Side-chain substitutions in a nanobody against a glutathione-specific gamma-glutamylcyclotransferase

The target, glutathione-specific gamma-glutamylcyclotransferase from Alphaproteobacteria: MASHTRRDDLWVFGYGSLMWRPDFPHLERQFGVVHGFHRAFCVYSHVHRGTRARPGLVLGLDIGGSCKGVAYRVRAADAENVVEYLIQREMVTRVYTPRWVTVRLGDRTVRAHTYTAAHNHVQYAGKLTPEQAADCIRNNNGRSGNNSEYLRNTVTHFEELGIDTAPLLHLERLVAGGNRDL

The starting nanobody, numbered sequentially like the target: QVQLVESGGGSVQAGGSLRLSCAASGSTSSILQMGWFRQAPGKEREGVAALIVEIGFSYYADSVKGRFTVSLDNAKNTVYLQMNSLKPEDTALYYCAASTSLVSIKMLPENFDYWGQGTQVTVSA

Here is the predicted structure of the unmutated complex.
């Protein structure tokens, strides 16, 4: 067995589907907090949750605030394969940019690899109001299914993980037409 | 457009060290990965070491792991290759390469858009 040291390991931070579906080998999995970035429905989906004519919305990591997510420690020997996998998963449209972020893991910190929303990309939706986001999500379909199913799935996984769902539940109510008029 | 200029090549005895430099100029803000390839006489060009510019994640050919280190000075738009414990088998023309795409970290020549003219490294027994 080759020698292994923790300082050569790669940390990966997940704020969306990576939190419940990493699909890569890891030695350690912990909740952590990133400061300076927050999770939001700030990325247009032109194929999987919408179309080019009527884009849907999916999660991104955007500048400002903070984000509770999951940090994974990847063995140094696996790091290249995991980075290759993440590039194939995250860089298809280039709406995400690779970035190091500082993650608080209780009383220690690590630098972790993640993907943040690129503000100069046409698929960056900016800071939408909940009503604007709901309009994009409502009755929207793409290759991977309904955008409202993406939102529902996200809420379900956040509940299972113990991550605050109040903003997403509010958004879900707006999508379902909590106002019956109009 | 991106231009790449290598320097630092030369002759050294086995066990010695050399440091290569590659200065990038032009539209450098669009570069997503940079690295080094080498070609010995009669052999195909092969990847040596490279990195993802934004995060500095480096990756290496197995034959050089533990001996070579690739690094980047963003302020100077310059990538370096520190070569230690050199062997006669490391003798080659070393090329700097850059790409404005990040579709894979496999060091295949077709994944890189821009190339320098090369700098010779010769390691004598």
């Amino acid at each position: 067995m080759a020698s292994h040291t923790r300082r050569d390991d790669l940390w990966v931070f997940g704020y969306g589907s990576l939190m419940w579906r990493p699909d890569f080998p890891h030695l350690e999995r912990q909740f952590g907090v990133v400061h300076g970035f927050h999770r939001a429905f700030c990325v247009y989906s032109h194929v999987h949750r919408g179309t080019r004519a009527r884009p849907g919305l999916v999660l991104g990591l955007d500048i400002g605030g903070s984000c509770k997510g999951v940090a994974y420690r990847v063995r140094a020997a696996d790091a290249e394969n995991v980075v290759e996998y993440l590039i194939q998963r995250e860089m298809v449209t280039r709406v995400y940019t690779p970035r190091w972020v500082t993650v608080r893991l209780g009383d220690r910190t690590v630098r972790a690899h993640t993907y943040t929303a690129a503000h100069n990309h046409v698929q960056y939706a900016g800071k939408l109001t909940p009503e604007q986001a709901a309009d994009c999500i409502r009755n929207n379909n793409g290759r991977s299914g309904n955008n409202s199913e993406y939102l529902r799935n996200t809420v379900t996984h956040f509940e299972e993980l113990g991550i605050d769902t109040a903003p997403l539940l509010h958004l879900e109510r707006l999508v379902a037409g909590g106002n019956r008029d109009l | 457009q991106v231009q790449l200029v290598e320097s630092g090549g030369g002759s050294v005895q086995a066990g010695g060290s050399l440091r290569l430099s590659c200065a990038a100029s032009g539209s450098t803000s669009s570069i997503l990965q940079m690295g080094w390839f080498r070609q010995a006489p009669g052999k195909e060009r092969e990847g040596v070491a490279a990195l993802i510019v934004e995060i500095g994640f480096s990756y290496y050919a197995d034959s050089v792991k533990g001996r070579f280190t690739v690094s980047l000075d963003n302020a100077k738009n310059t990538v370096y290759l520190q070569m230690n414990s050199l062997k006669p088998e490391d003798t080659a023309l070393y090329y700097c390469a850059a790409s404005t795409s990040l579709v894979s970290i496999k060091m295949l020549p077709e994944n890189f858009d821009y190339w320098g003219q090369g700098t010779q490294v010769t390691v004598s027994a």

All structures and binding outcomes described here were computed, and none was measured.

Trial 1. Once Ser58→Thr and Thr100→Asp were introduced into the binder, its predicted binding remained about the same. In CDR2, Thr58 grazed target Glu80, where serine had made no steady contact. In CDR3, Asp100 lost a backbone hydrogen bond to target Arg94 and formed no salt bridge, despite the opposite charges. Neither substitution was kept.

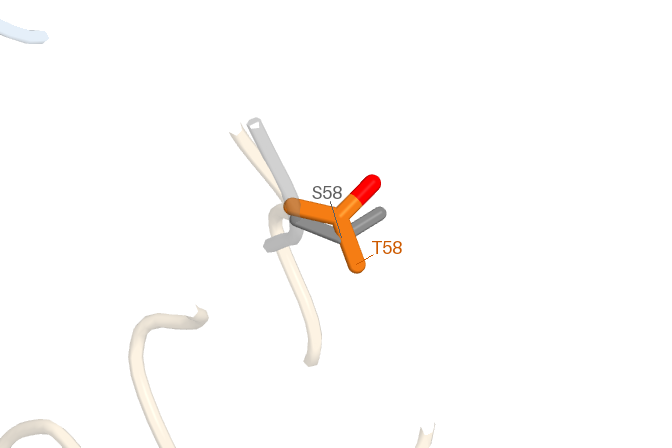
Ser58→Thr, with no target residue near enough to draw; close-ups show old side chains in gray, new ones in orange and target residues in blue. Dashes in these pictures mark polar contacts in a single prediction; a bond that most other predictions lack is treated as absent in the text.

Trial 2. The variant carrying Ile31→Leu and Ile105→Thr was predicted to bind far worse, and was discarded. It could not be placed confidently on the target. Ile31 in CDR1 had made no steady contact, but Ile105 in CDR3 had packed against Glu80, Val83 and Glu84 on a target helix. The smaller, more polar threonine may have covered that surface poorly, although the two effects could not be separated.

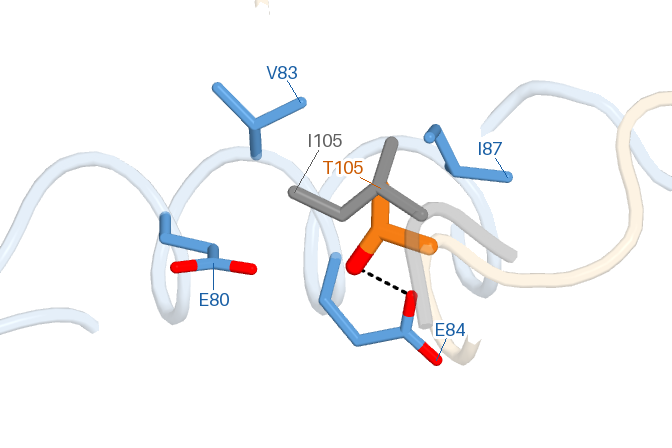
Ile105→Thr beside target Glu80, Val83, Glu84 and Ile87.

Trial 3. For Val103→Leu and Ser104→Pro in CDR3, the predicted direction of binding was flat. Leu103 packed against target Glu84, Ile87 and Gln88 but lost valine's backbone hydrogen bond to Gln88. Proline, lacking a hydroxyl, lost serine's bond to Glu84. The binder also shifted: its Glu54 gained a salt bridge to target Arg94, and its Ile55 traded packing on target Arg99 and Trp100 for Ile87. Gains and losses apparently cancelled, and the starting design was retained.

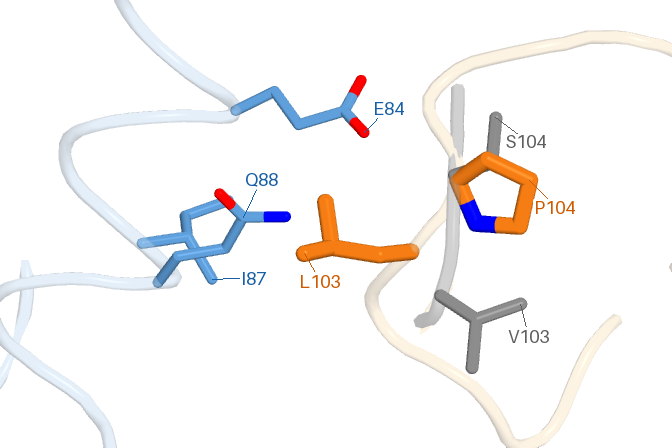
Val103→Leu and Ser104→Pro near target Glu84, Ile87 and Gln88, with the old binder overlaid on the new pose.

Trial 4. With Leu32→Glu in CDR1, the modelled interaction benefited greatly. Leucine had made no steady contact, whereas glutamate formed a salt bridge with Arg94 in a target loop. Binder Leu102 also gained a backbone hydrogen bond to that arginine, while binder Ile55 lost its packing on target His113. The new charge pair probably anchored the loop. This variant became the best design so far.

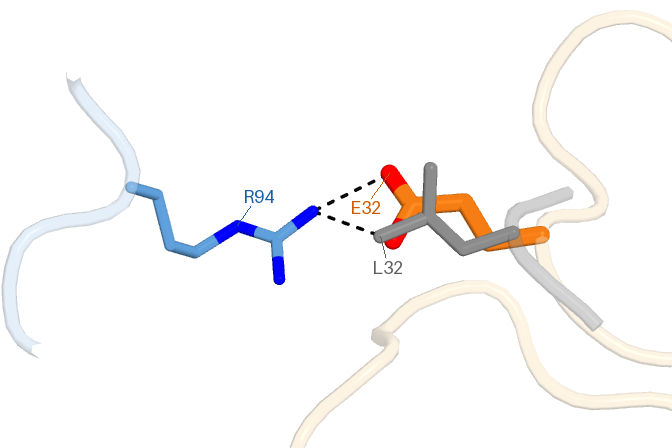
Leu32→Glu beside target Arg94.

Trial 5. The notable thing about Ile55→Trp with Phe57→Asp was a large drop in predicted binding. No reliable pose emerged for these CDR2 substitutions, and both were rejected. Ile55 had rested on Pro98, Arg99 and Trp100 of a target strand, and Phe57 on Ala79, Glu80 and Val83 of the helix. Tryptophan may have been too bulky, while aspartate would have replaced a nonpolar ring with a negative charge near Glu80.

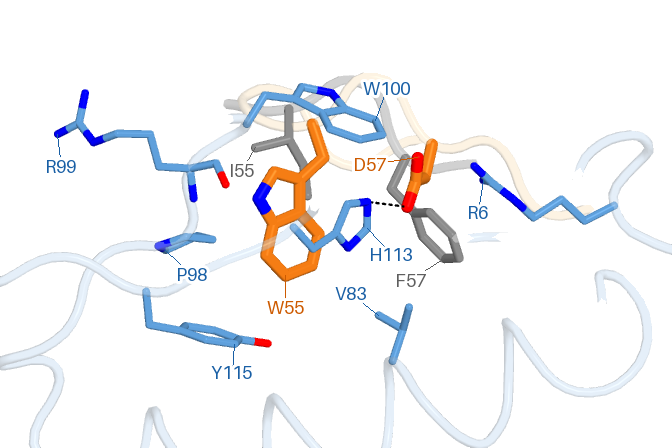
Ile55→Trp and Phe57→Asp among target residues including Val83, Pro98, Arg99, Trp100 and His113.

Trial 6. After Ile55→Phe alone, predicted affinity stood below that of the best design so far. The ring preserved packing on target Pro98, Arg99 and Trp100 and the backbone hydrogen bond to Trp100, and even reached His113. The contacts therefore did not explain the decline, though a compact, branched side chain may fit the strand better. Isoleucine stayed.

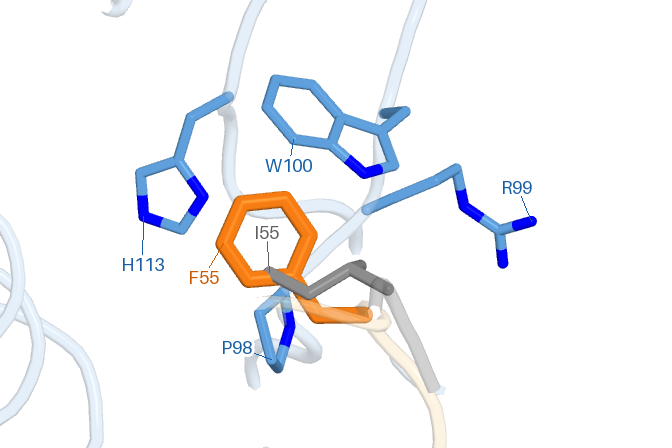
Ile55→Phe beside target Pro98, Arg99, Trp100 and His113.

Trial 7. Once Glu54→Gln and Ser101→Arg were introduced, the predicted interaction strengthened. Glu54 in CDR2 had only brushed target Pro98, but glutamine, whose amide can donate a hydrogen bond, bonded to that residue's backbone. In CDR3, serine's slight contact with target Arg94 gave way to packing by Arg101. Arginines can stack despite their like charges, and binder Glu32 may have eased the repulsion. Neither substitution could be credited alone, and both were carried forward.

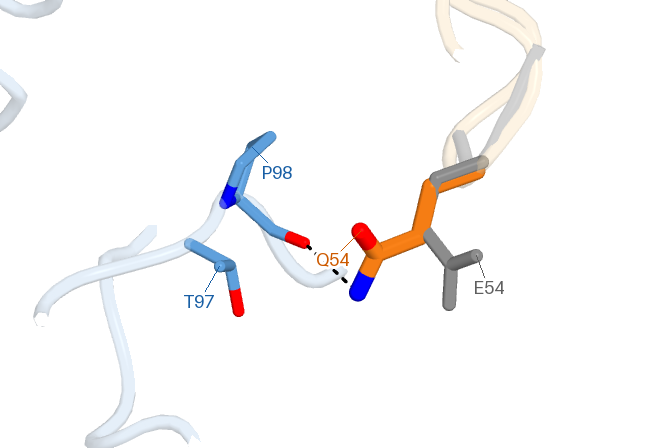
Glu54→Gln beside target Thr97 and Pro98.

Trial 8. The Leu102→Arg variant was expected to bind much more weakly, and was set aside. Leucine in CDR3 had packed on target Ile87, Met91 and Pro98 and made a backbone hydrogen bond to Arg94. Arginine retained only a glancing contact with Arg94. The binder shifted, its Ile105 leaving target Val83 and its Arg101 exchanging packing on Arg94 for a backbone bond. A positive charge seemed ill suited to a nonpolar patch bordered by arginine.

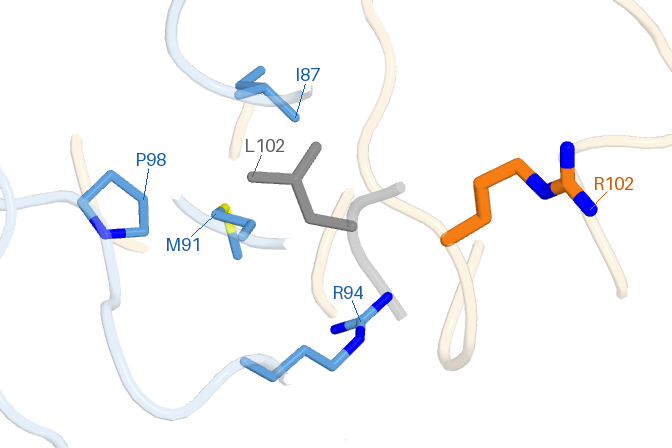
Leu102→Arg near target Ile87, Met91, Arg94 and Pro98.

Trial 9. For Ile52→Leu and Phe57→His in CDR2, predicted binding moved sharply downward. The complex could not be modelled with confidence, and the pair was dropped. Ile52 had lightly touched target Val83, Ile87 and Pro98. Histidine kept a ring at position 57, but a smaller, more polar one that may have suited target Ala79 and Val83 poorly. The altered branching at position 52 could also have contributed.

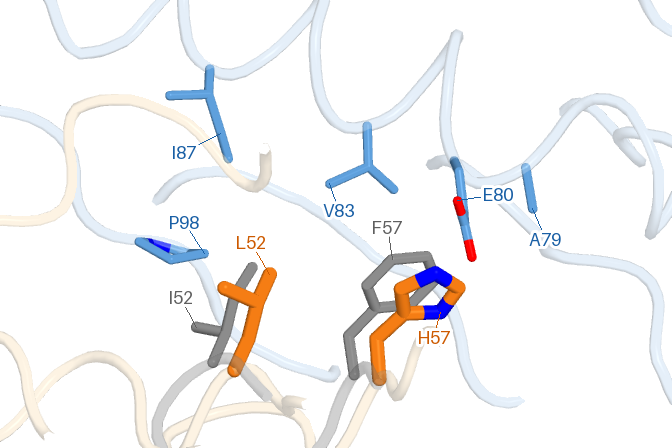
Phe57→His and Ile52→Leu near target Ala79, Glu80, Val83, Ile87 and Pro98.

Trial 10. With Ile55→Trp on its own, the computed interaction suffered greatly. Tryptophan kept its contacts with target Trp100 and reached Leu10, Val83 and His113, but left Pro98 and Arg99. The pose moved, and binder Gln54 lost its hydrogen bond to target Pro98. The penalty had grown from phenylalanine to tryptophan, suggesting limited room along the strand. Isoleucine was again retained.

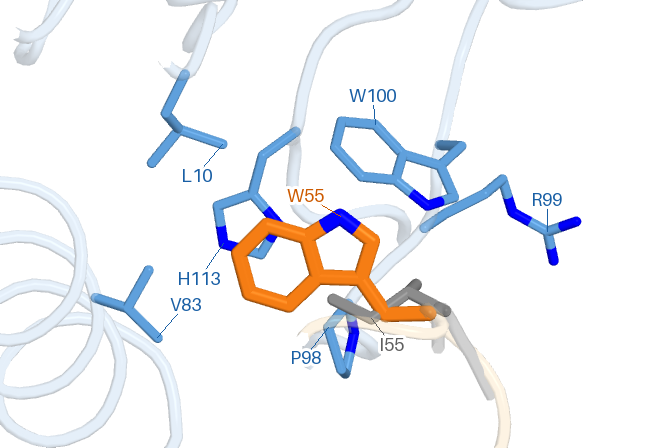
Ile55→Trp among target Leu10, Val83, Pro98, Arg99, Trp100 and His113.

Trial 11. The main point about Ile52→Phe with Phe57→Thr was that predicted binding weakened greatly. No dependable pose was found, and neither was kept. Phenylalanine may have crowded the space by target Val83, Ile87 and Pro98, while threonine offered the helix much less surface to pack against. Aspartate, histidine and threonine at position 57 had all accompanied large losses, but always alongside another substitution.

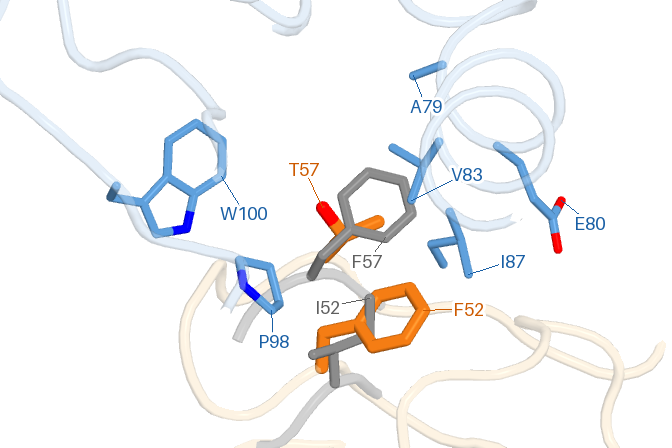
Phe57→Thr and Ile52→Phe near target Ala79, Glu80, Val83, Ile87, Pro98 and Trp100.

Trial 12. After Gly56→Glu, Ser58→Gly and Met107→Leu, predicted affinity stood above that of the best design so far. Binder positions 56 and 107 made no steady contact before or after. Ser58 had skimmed target Glu80, whereas Gly58 formed a backbone hydrogen bond to Arg7 in a target loop. Glycine's flexibility may have allowed this approach, although its share of the gain was not isolated. All three were adopted.

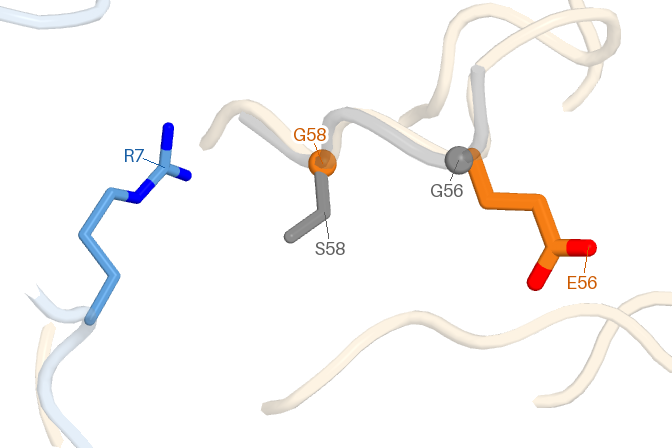
Ser58→Gly and Gly56→Glu, shown with target Arg7.

Trial 13. Once Leu102→Asn and Ile105→Ser were introduced into CDR3, the modelled interaction weakened greatly. Asn102 lost the packing on target Ile87 and Met91 and the backbone bond to Arg94. Ser105 added hydrogen bonds to the backbone of target Glu80 and Glu84 but gave up isoleucine's packing. Binder Val103 also lost its bond to target Gln88. Polar contacts, even with some gains nearby, apparently could not replace buried nonpolar surface. The variant was discarded.

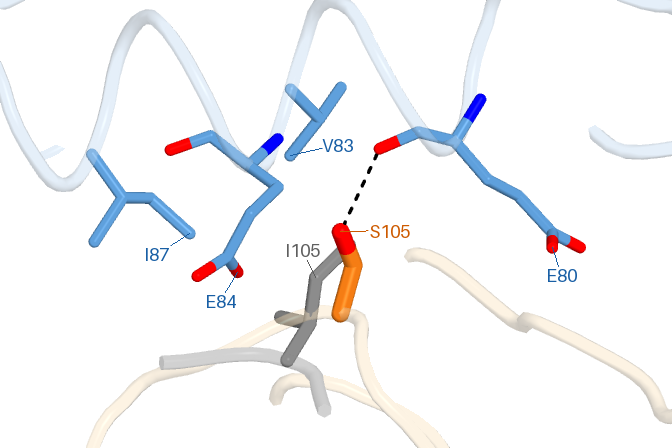
Ile105→Ser beside target Glu80, Val83, Glu84 and Ile87.

Trial 14. The variant with Arg101→Lys, Leu102→Phe and Ile105→Ser was predicted to bind far worse, and was not kept. Lys101 still packed on target Arg94. Phe102 preserved the backbone bond to Arg94 and the packing on Ile87, but lost Met91. Ser105 hydrogen-bonded to target Glu84 without packing on the helix. Reduced nonpolar contact was again a plausible cause, though no single substitution could be blamed.

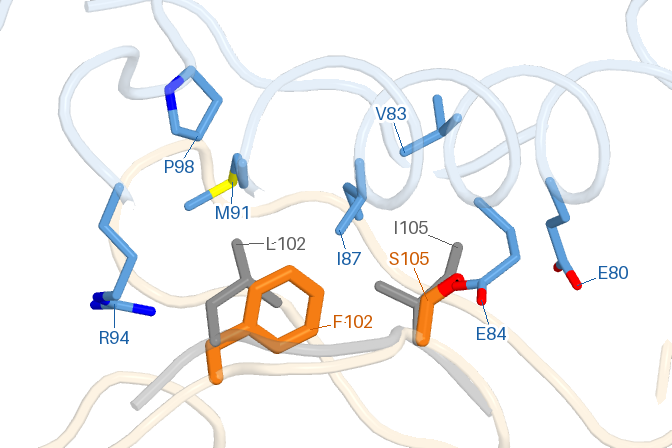
Leu102→Phe and Ile105→Ser near target Glu80, Val83, Glu84, Ile87, Met91, Arg94 and Pro98.

Trial 15. For Glu32→Gln, Gly58→Thr and Ile105→Thr, the predicted direction was steeply downward. Neutral Gln32 lost the salt bridge to target Arg94 and only grazed Met91, and binder Leu102 lost its backbone bond to Arg94 as well. Thr58 gave up the bond to target Arg7. Thr105 exchanged helix packing for an extra hydrogen bond to target Glu84. Any of these losses could have mattered, and all three substitutions were rejected.

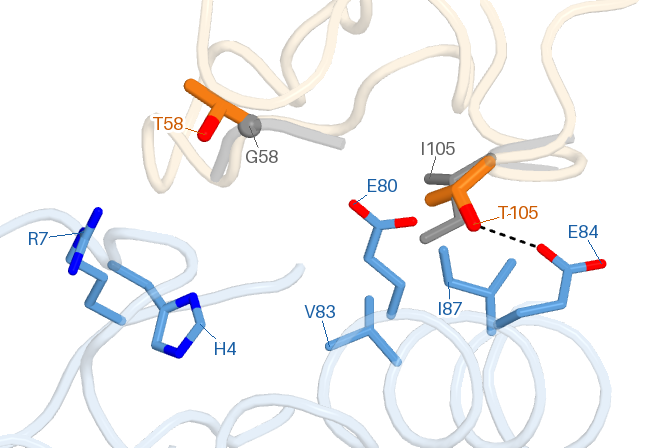
Ile105→Thr and Gly58→Thr near target residues including Arg7, Glu80, Val83, Glu84 and Ile87.

The best design overall came from trial 12 and carried Leu32→Glu, Glu54→Gln, Gly56→Glu, Ser58→Gly, Ser101→Arg and Met107→Leu. Its interface was modelled confidently, and it was predicted to bind far better than the starting nanobody.

Its sequence: QVQLVESGGGSVQAGGSLRLSCAASGSTSSIEQMGWFRQAPGKEREGVAALIVQIEFGYYADSVKGRFTVSLDNAKNTVYLQMNSLKPEDTALYYCAASTRLVSIKLLPENFDYWGQGTQVTVSA

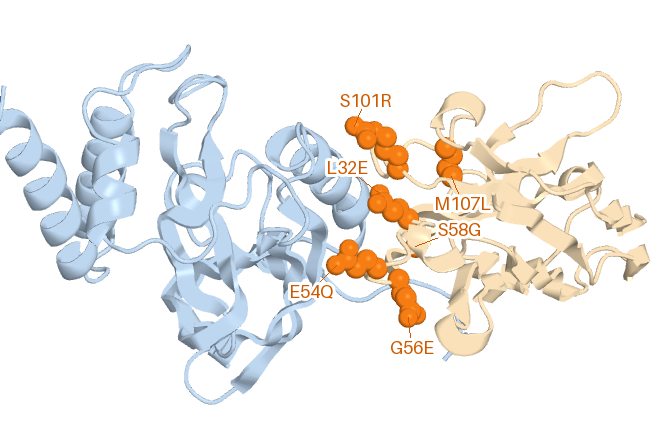
The final complex, with the target in pale blue, the binder in pale orange and side chains differing from the start as orange spheres.

The predictions favored a binder that combined a charge pair with closely fitted nonpolar side chains. The clearest single gain came from glutamate at binder position 32, facing target Arg94. Leucine at 102 covered target Ile87 and Met91, and isoleucine at 55 lay along Pro98 to Trp100. Phe57 and Ile105 packed on the target helix around Glu80 and Val83, though neither was varied alone.

Gln54 with Arg101, and Gly58 with Glu56 and Leu107, were favored as groups, adding contacts to target Pro98, Arg94 and Arg7. Binder Tyr59, Tyr60 and Lys65 also engaged target Glu80, while binder residues 103 to 106 lined Glu84 and Gln88. The predictions disfavored aromatic bulk at binder position 55 and arginine at 102 and, less certainly, changes at 52 and smaller, polar side chains at 57, 102 and 105.